A nanobody against a bacterial DUF3368 domain-containing protein

The most distinctive residue at this site has no side chain. It is a glycine just past the end of a helix in the target, a bacterial DUF3368 domain-containing protein, and it leaves the backbone open to an approaching nanobody.

The target sequence is: MKVISNTGPIIGLAKIDKLSLLKELAEEVLIPPLVYRELLGKYGWESSRIDLAVNNFIKVTELSEISNEIKQVISTLDDGEKQVISLGSVTSGEFILLLDDKAGRNAAKKLGLATTGLVGVLILAKEKGLINEVSSLLEELRIQGYWLGDSLIKIAKNLAGET

The starting nanobody is: QVQLQESGGGLVQAGGSLRLSCAASGTLDLVPRMGWYRQAPGKERELVASISRVGVTNYADSVKGRFTISRDNAKNTVYLQMNSLKPEDTAVYYCAVIIYLQDIVPRTIYYWGQGTQVTVSS

Predicted complex (target, then binder):
């Protein structure tokens, strides 16, 4: 399975030093050019982790032409989300889009594209024995400034069997 | 509930062509994604091709360029044109309706046809 990621999830995983989960869970990890540009503009201690991942297992992938119908569905999304969905619409094989924003997920649903978020990645990683506890990583994400609502954390702990 | 009716399988020589079709009926007013999976003996069921309601296609690398998926939304029918068939394409081909549920942990719901045998002789 391929993963096509937006900027936010990459930054979140870098902040908790868990970018390797994408390498372990996916056959390929792809990002479109604007996501790469956004990552290059990030300044912080996590930047070296992002740079290493892009030089190792994250592939910057050029966009192809998309139909006018697809353009209409994504027309109101931010430019990064447009590129993630555009890349997904032309990617062969099984893949999933890594998008945390509701508008991007709704557009992907209209186009029949599968999506997940950062929290979903952590739960899947625990199910595969790659991490021991989701709850501590959710807390670390919040401390690092990654926005997670209380209701989302409560649901995620329950789904992970950590209540 | 969804009912799937497949047709078009059979025996063909290597290099030949087949066209599969599958009509979906039931309680789903809109079918978000339809496609074809295949399963050879002793192997796991794998994606061959799928197409969304708006025409977004997804092909397995092994069939890209040889197989073409298409869809008639008015009839809720999906077609698979299989050209340049090889012995390794021999499998049971299953029509599928594919529903992606957007949960915290993503889930996929499949409705399956009964399958149709495709046999490619050398």

Residues are numbered sequentially along each chain, not by an antibody convention. All structures and outcomes here come from a computational prediction rather than measurement, and real binding may differ.

That glycine is target Gly112. Binder Arg33 hydrogen-bonds to its backbone, and binder Tyr100 lies against it. The nanobody's CDR2 loop reaches target Leu111 and the loop around Gly93, while CDR3 extends to a hydrophobic patch on the target's helices. Each variant is made from, and compared with, the best design so far, called the baseline.

What happens if we combine Arg33Thr in CDR1 with Val54Ser in CDR2? The variant is far inferior by the score. In the baseline, Arg33 bonds to target Gly112 and Val54 rests on target Leu111; with both shortened, the nanobody cannot be placed reliably. Either substitution could be responsible, and neither is kept.

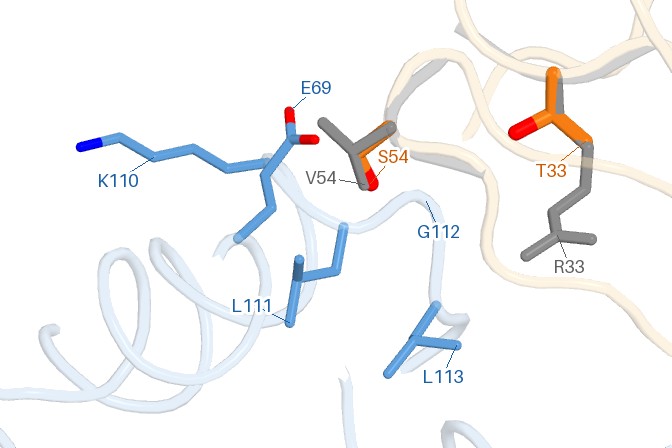
Val54Ser and Arg33Thr are overlaid on the earlier design's pose, with old side chains gray, new ones orange, and target Glu69, Lys110, Leu111, Gly112 and Leu113 blue. In every panel, a dashed line is a polar contact in that particular model; the text goes by what most predictions agree on, which may be fewer bonds.

How does Val56Trp fare in CDR2? It is computed to be unfavorable. Valine sits against target Ile70 and Ser89, whereas the tryptophan variant has no dependable binding geometry. The indole may be too bulky for the space, so valine stays.

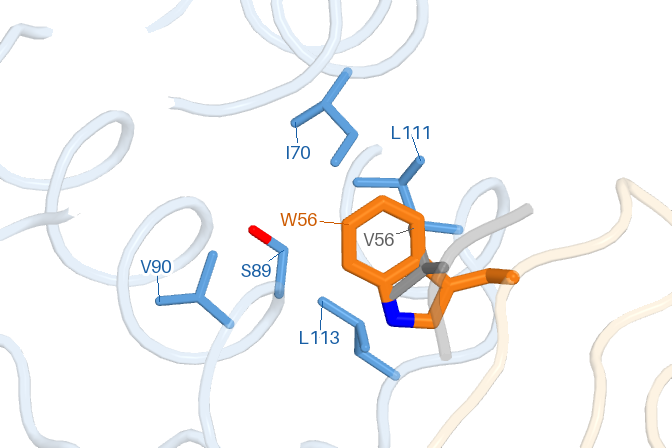
Val56Trp is shown with target Ile70, Ser89, Val90, Leu111 and Leu113.

What about Ser52Met, also in CDR2? By the score, it is inferior to the baseline. Serine hydrogen-bonds to the backbone of target Leu111, and with methionine the arrangement of the complex becomes uncertain. A longer side chain without a hydroxyl probably cannot reproduce that close polar contact.

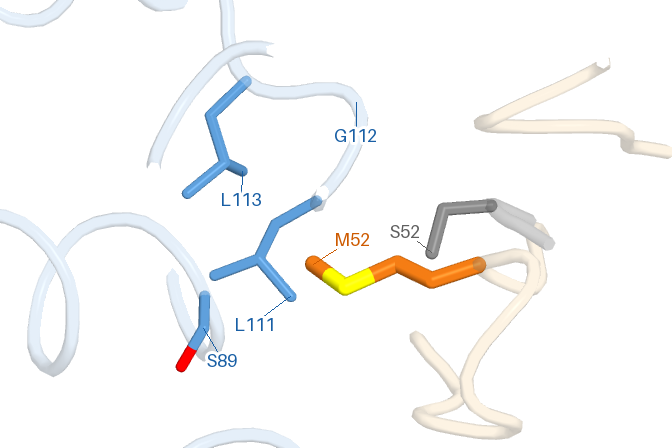
Ser52Met appears beside target Ser89, Leu111, Gly112 and Leu113.

What does Arg33Leu do in CDR1? This substitution is computed to be unfavorable. Leucine's side chain cannot donate arginine's hydrogen bond to target Gly112, and no trustworthy pose emerges. Since position 33 changes alone here, we can infer that arginine's reach or polar tip matters in its own right.

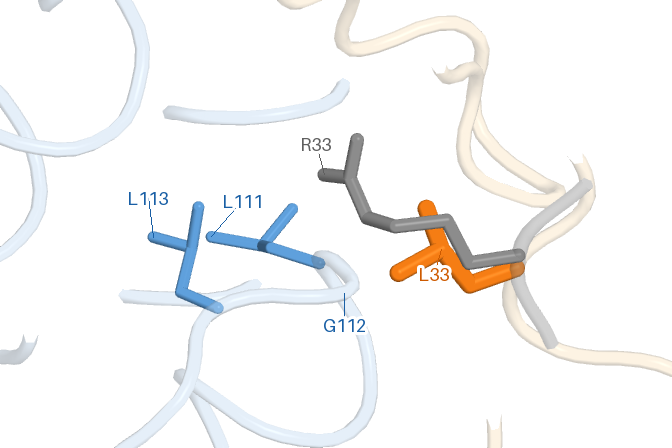
Arg33Leu is drawn with target Leu111, Gly112 and Leu113.

And if we make Gln102Tyr in CDR3? The variant is far superior by the score and becomes the baseline. Glutamine lies against target Arg105; tyrosine instead meets Lys109 and Leu113 and hydrogen-bonds to the Leu113 backbone. Elsewhere, binder Tyr110 gains a hydrogen bond to target Glu94. The likely advantage is that one residue now supplies both broad packing and a polar anchor beside the glycine.

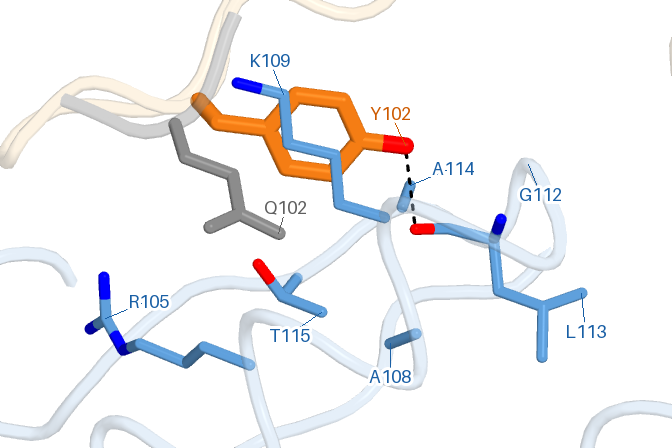
Gln102Tyr is shown among target Arg105, Ala108, Lys109 and Gly112 through Thr115.

What follows from Tyr102Lys at the same position? It is computed to be strongly unfavorable. Where tyrosine engages target Lys109 and Leu113, lysine leaves the nanobody without a clear placement. Losing the ring and bringing a positive charge near Lys109 are both plausible causes, and Tyr102 is retained.

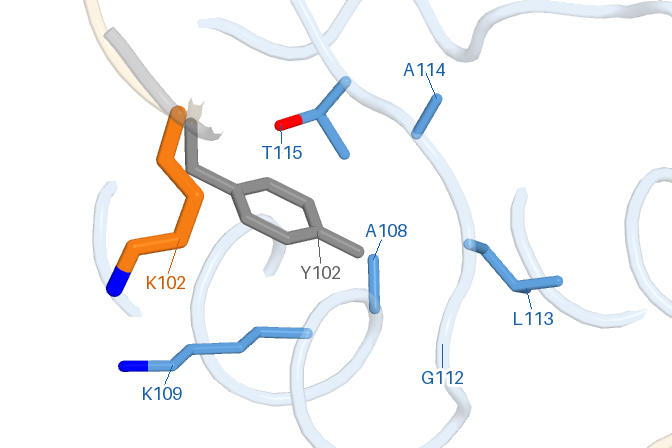
Tyr102Lys appears with target Ala108, Lys109 and Gly112 through Thr115.

How does CDR2 respond to Val54Tyr? The result is inferior by the score. Valine touches target Leu111, and tyrosine adds Val73 and Lys110. Binder Asn58 also gains packing against target Gly93, but the bond from binder Tyr110 to target Glu94 disappears. Touching more of the target does not guarantee a better fit, and valine stays.

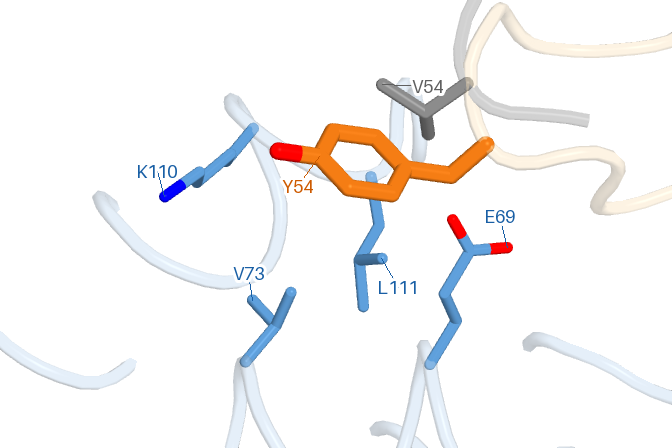
Val54Tyr is drawn beside target Glu69, Val73, Lys110 and Leu111.

What would you expect of Pro106Val in CDR3? By the score, it is about level with the baseline. Proline contacts target Ile96 and Thr116, while valine contacts Thr115. Binder Asp103 gains a backbone hydrogen bond to target Arg105, and binder Tyr110 loses its bond to Glu94. The gains and losses may cancel, and the baseline keeps proline.

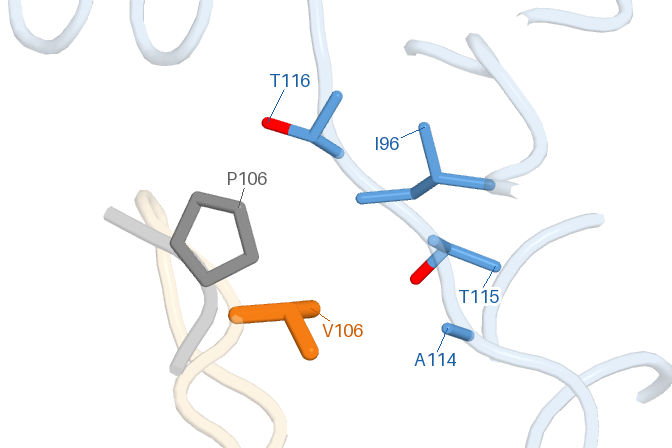
Pro106Val is shown with target Ile96, Ala114, Thr115 and Thr116.

Where does Arg53Lys in CDR2 leave us? It is computed to be favorable and is carried forward. Neither side chain makes a lasting contact with the target, so the contacts do not explain the gain. The bond between binder Tyr110 and target Glu94 is lost here too, which suggests it is dispensable.

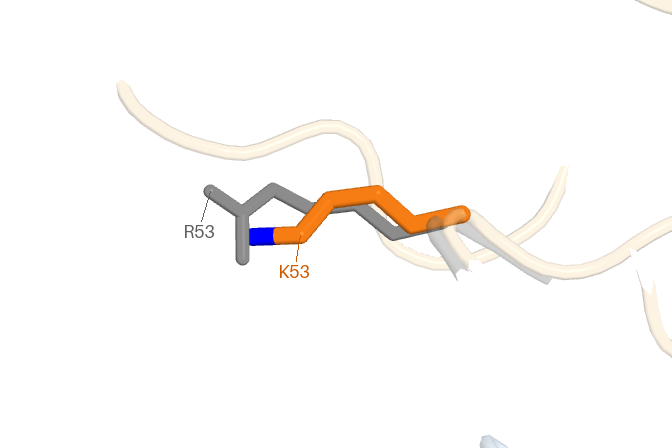
Arg53Lys is shown with no target residue near enough to draw.

What comes of Tyr59Leu in CDR2? This variant is inferior by the score and is set aside. Both residues make the same main-chain hydrogen bond with the backbone of target Gly93. The ring may help support the nanobody's own structure, though the unchanged contact cannot tell us.

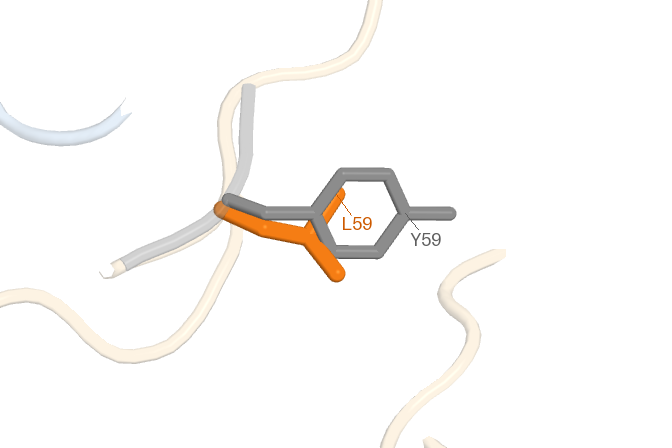
Tyr59Leu appears without target residues, as none lies close enough.

How about Val54Ile, which adds one carbon in CDR2? It is computed to be strongly unfavorable. Isoleucine rests on target Leu111 just as valine does, so the contacts offer no reason for so large a drop. Even a conservative substitution can shift a prediction sharply.

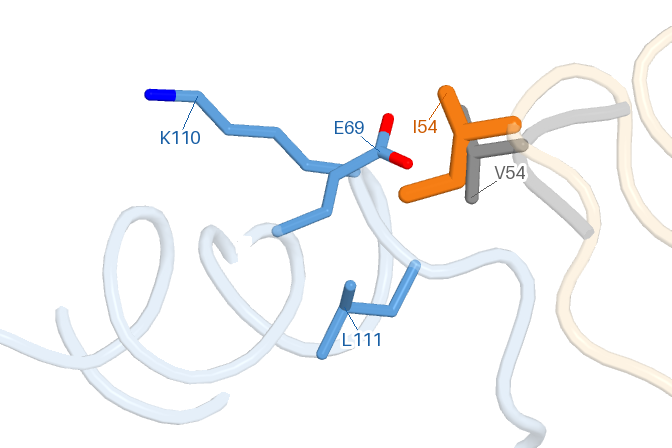
Val54Ile is drawn with target Glu69, Lys110 and Leu111.

What does Ser52Val bring to CDR2? By the score, the variant is far inferior. The hydroxyl that bonds to the backbone of target Leu111 is gone, and the complex has no reliable geometry. Valine and methionine differ in shape, but both are nonpolar and larger than serine, suggesting that this position needs a small hydrogen-bonding residue.

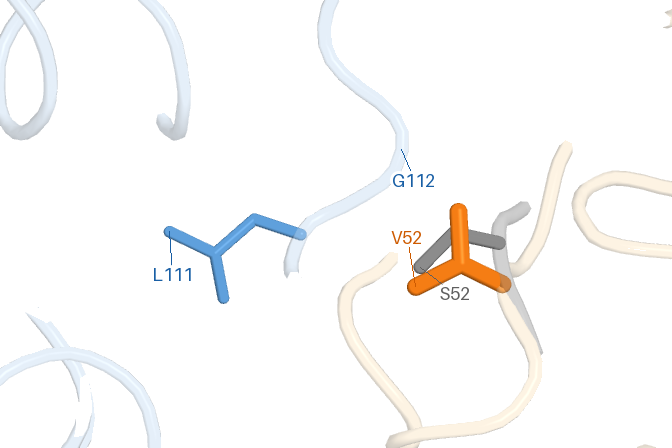
Ser52Val appears next to target Leu111 and Gly112.

What if Pro32Ser in CDR1 comes together with Tyr59Phe in CDR2? The pair is computed to be strongly favorable, and both enter the baseline. Pro32 has no persistent target contact, while serine just grazes target Gly112. Phe59 preserves the backbone bond with target Gly93. Meanwhile, binder Arg33 gains packing against Gly112, and binder Arg107 forms a salt bridge with target Glu127. Removing proline may let CDR1 settle closer, but we cannot credit either substitution alone.

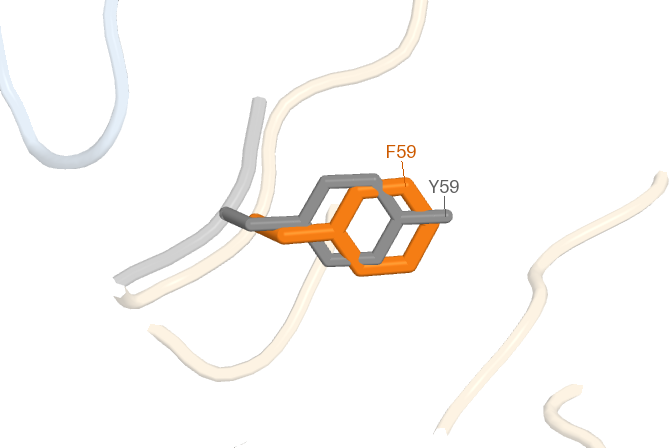
Tyr59Phe is shown with no target residue within drawing distance.

How does Pro106Arg compare in CDR3? It is inferior by the score. In this baseline, proline fits against target Ile96, Thr116 and Leu124. Arginine keeps Ile96 but trades the others for Met1 and Ala114, and neighboring binder Arg107 loses its salt bridge to target Glu127. A long, charged side chain probably suits this largely nonpolar spot less well than compact proline or valine.

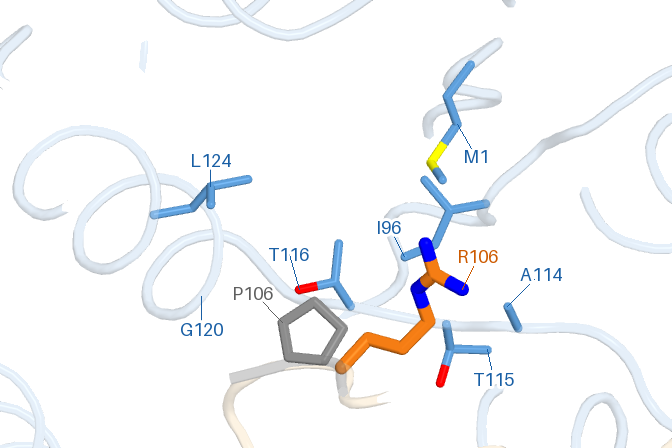
Pro106Arg is drawn among target Met1, Ile96, Ala114, Thr115, Thr116, Gly120 and Leu124.

What does a negative charge do in CDR2, through Val54Glu? The substitution is computed to be roughly neutral, and valine remains. Glutamate keeps the contact with target Leu111, perhaps through its methylene groups. With glutamate tolerated and isoleucine not, hydrophobicity alone cannot describe this position.

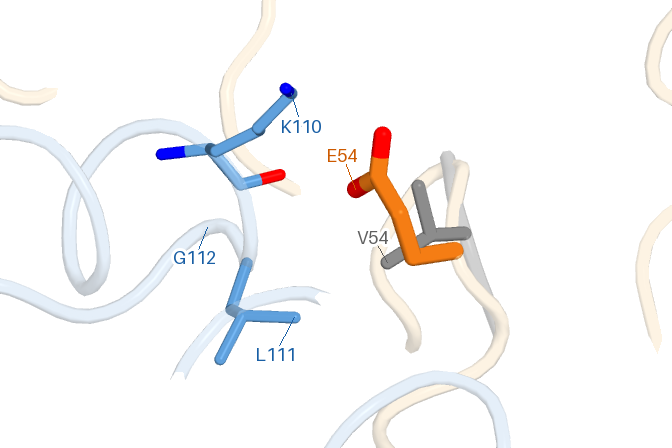
Val54Glu appears with target Lys110, Leu111 and Gly112.

What happens when Tyr100Ser and Ile104Asn are combined in CDR3? The variant is far inferior by the score. Tyr100 covers target Gly112, Leu113 and Ala114, while Ile104 nestles among target Val119, Leu152, Ile155 and Leu159. With serine and asparagine, no convincing placement is found. Lost nonpolar packing is the likely cause, although the two effects cannot be separated.

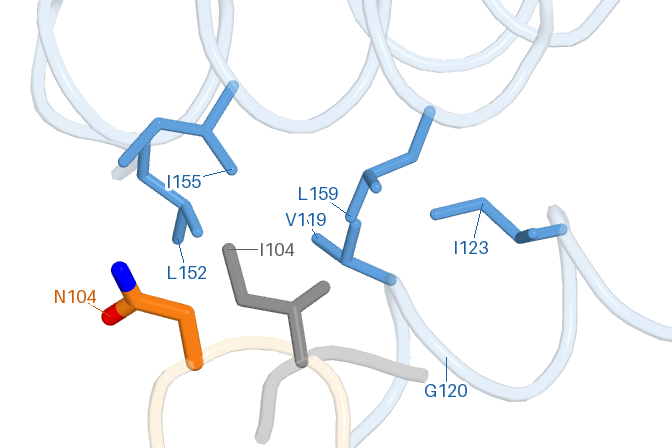
Ile104Asn is shown with target Val119, Gly120, Ile123, Leu152, Ile155 and Leu159.

The best design overall carries Pro32Ser, Arg53Lys, Tyr59Phe and Gln102Tyr. It is far superior to the start by the score, and its interface is predicted with confidence.

Its sequence is: QVQLQESGGGLVQAGGSLRLSCAASGTLDLVSRMGWYRQAPGKERELVASISKVGVTNFADSVKGRFTISRDNAKNTVYLQMNSLKPEDTAVYYCAVIIYLYDIVPRTIYYWGQGTQVTVSS

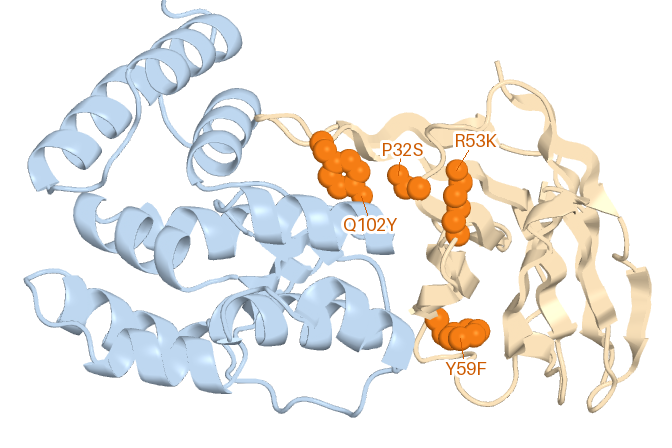
The whole final complex has the target pale blue and the binder pale orange, with side chains that differ from the start as orange spheres.

So what does this target want from a binder? The predictions favor hydrogen bonds to the target backbone at Leu111, Gly112 and Leu113, supplied respectively by the binder's small Ser52, long Arg33 and aromatic Tyr102. They also favor keeping binder Tyr100 over that loop and Ile104 in the hydrophobic patch, though these are tested only as a pair. Compact side chains suit binder positions 56 and 106, and Arg107 is modelled to pair with target Glu127. Lysine is preferred at binder position 53, as is an aromatic ring at 59, with Phe59 and Ser32 supported together.

The predictions disfavor nonpolar replacements at binder positions 33 and 52, tryptophan at 56, leucine at 59, lysine at 102 and arginine at 106. At position 54 they accept valine or glutamate but penalize isoleucine and tyrosine, so added hydrophobic bulk there is best avoided.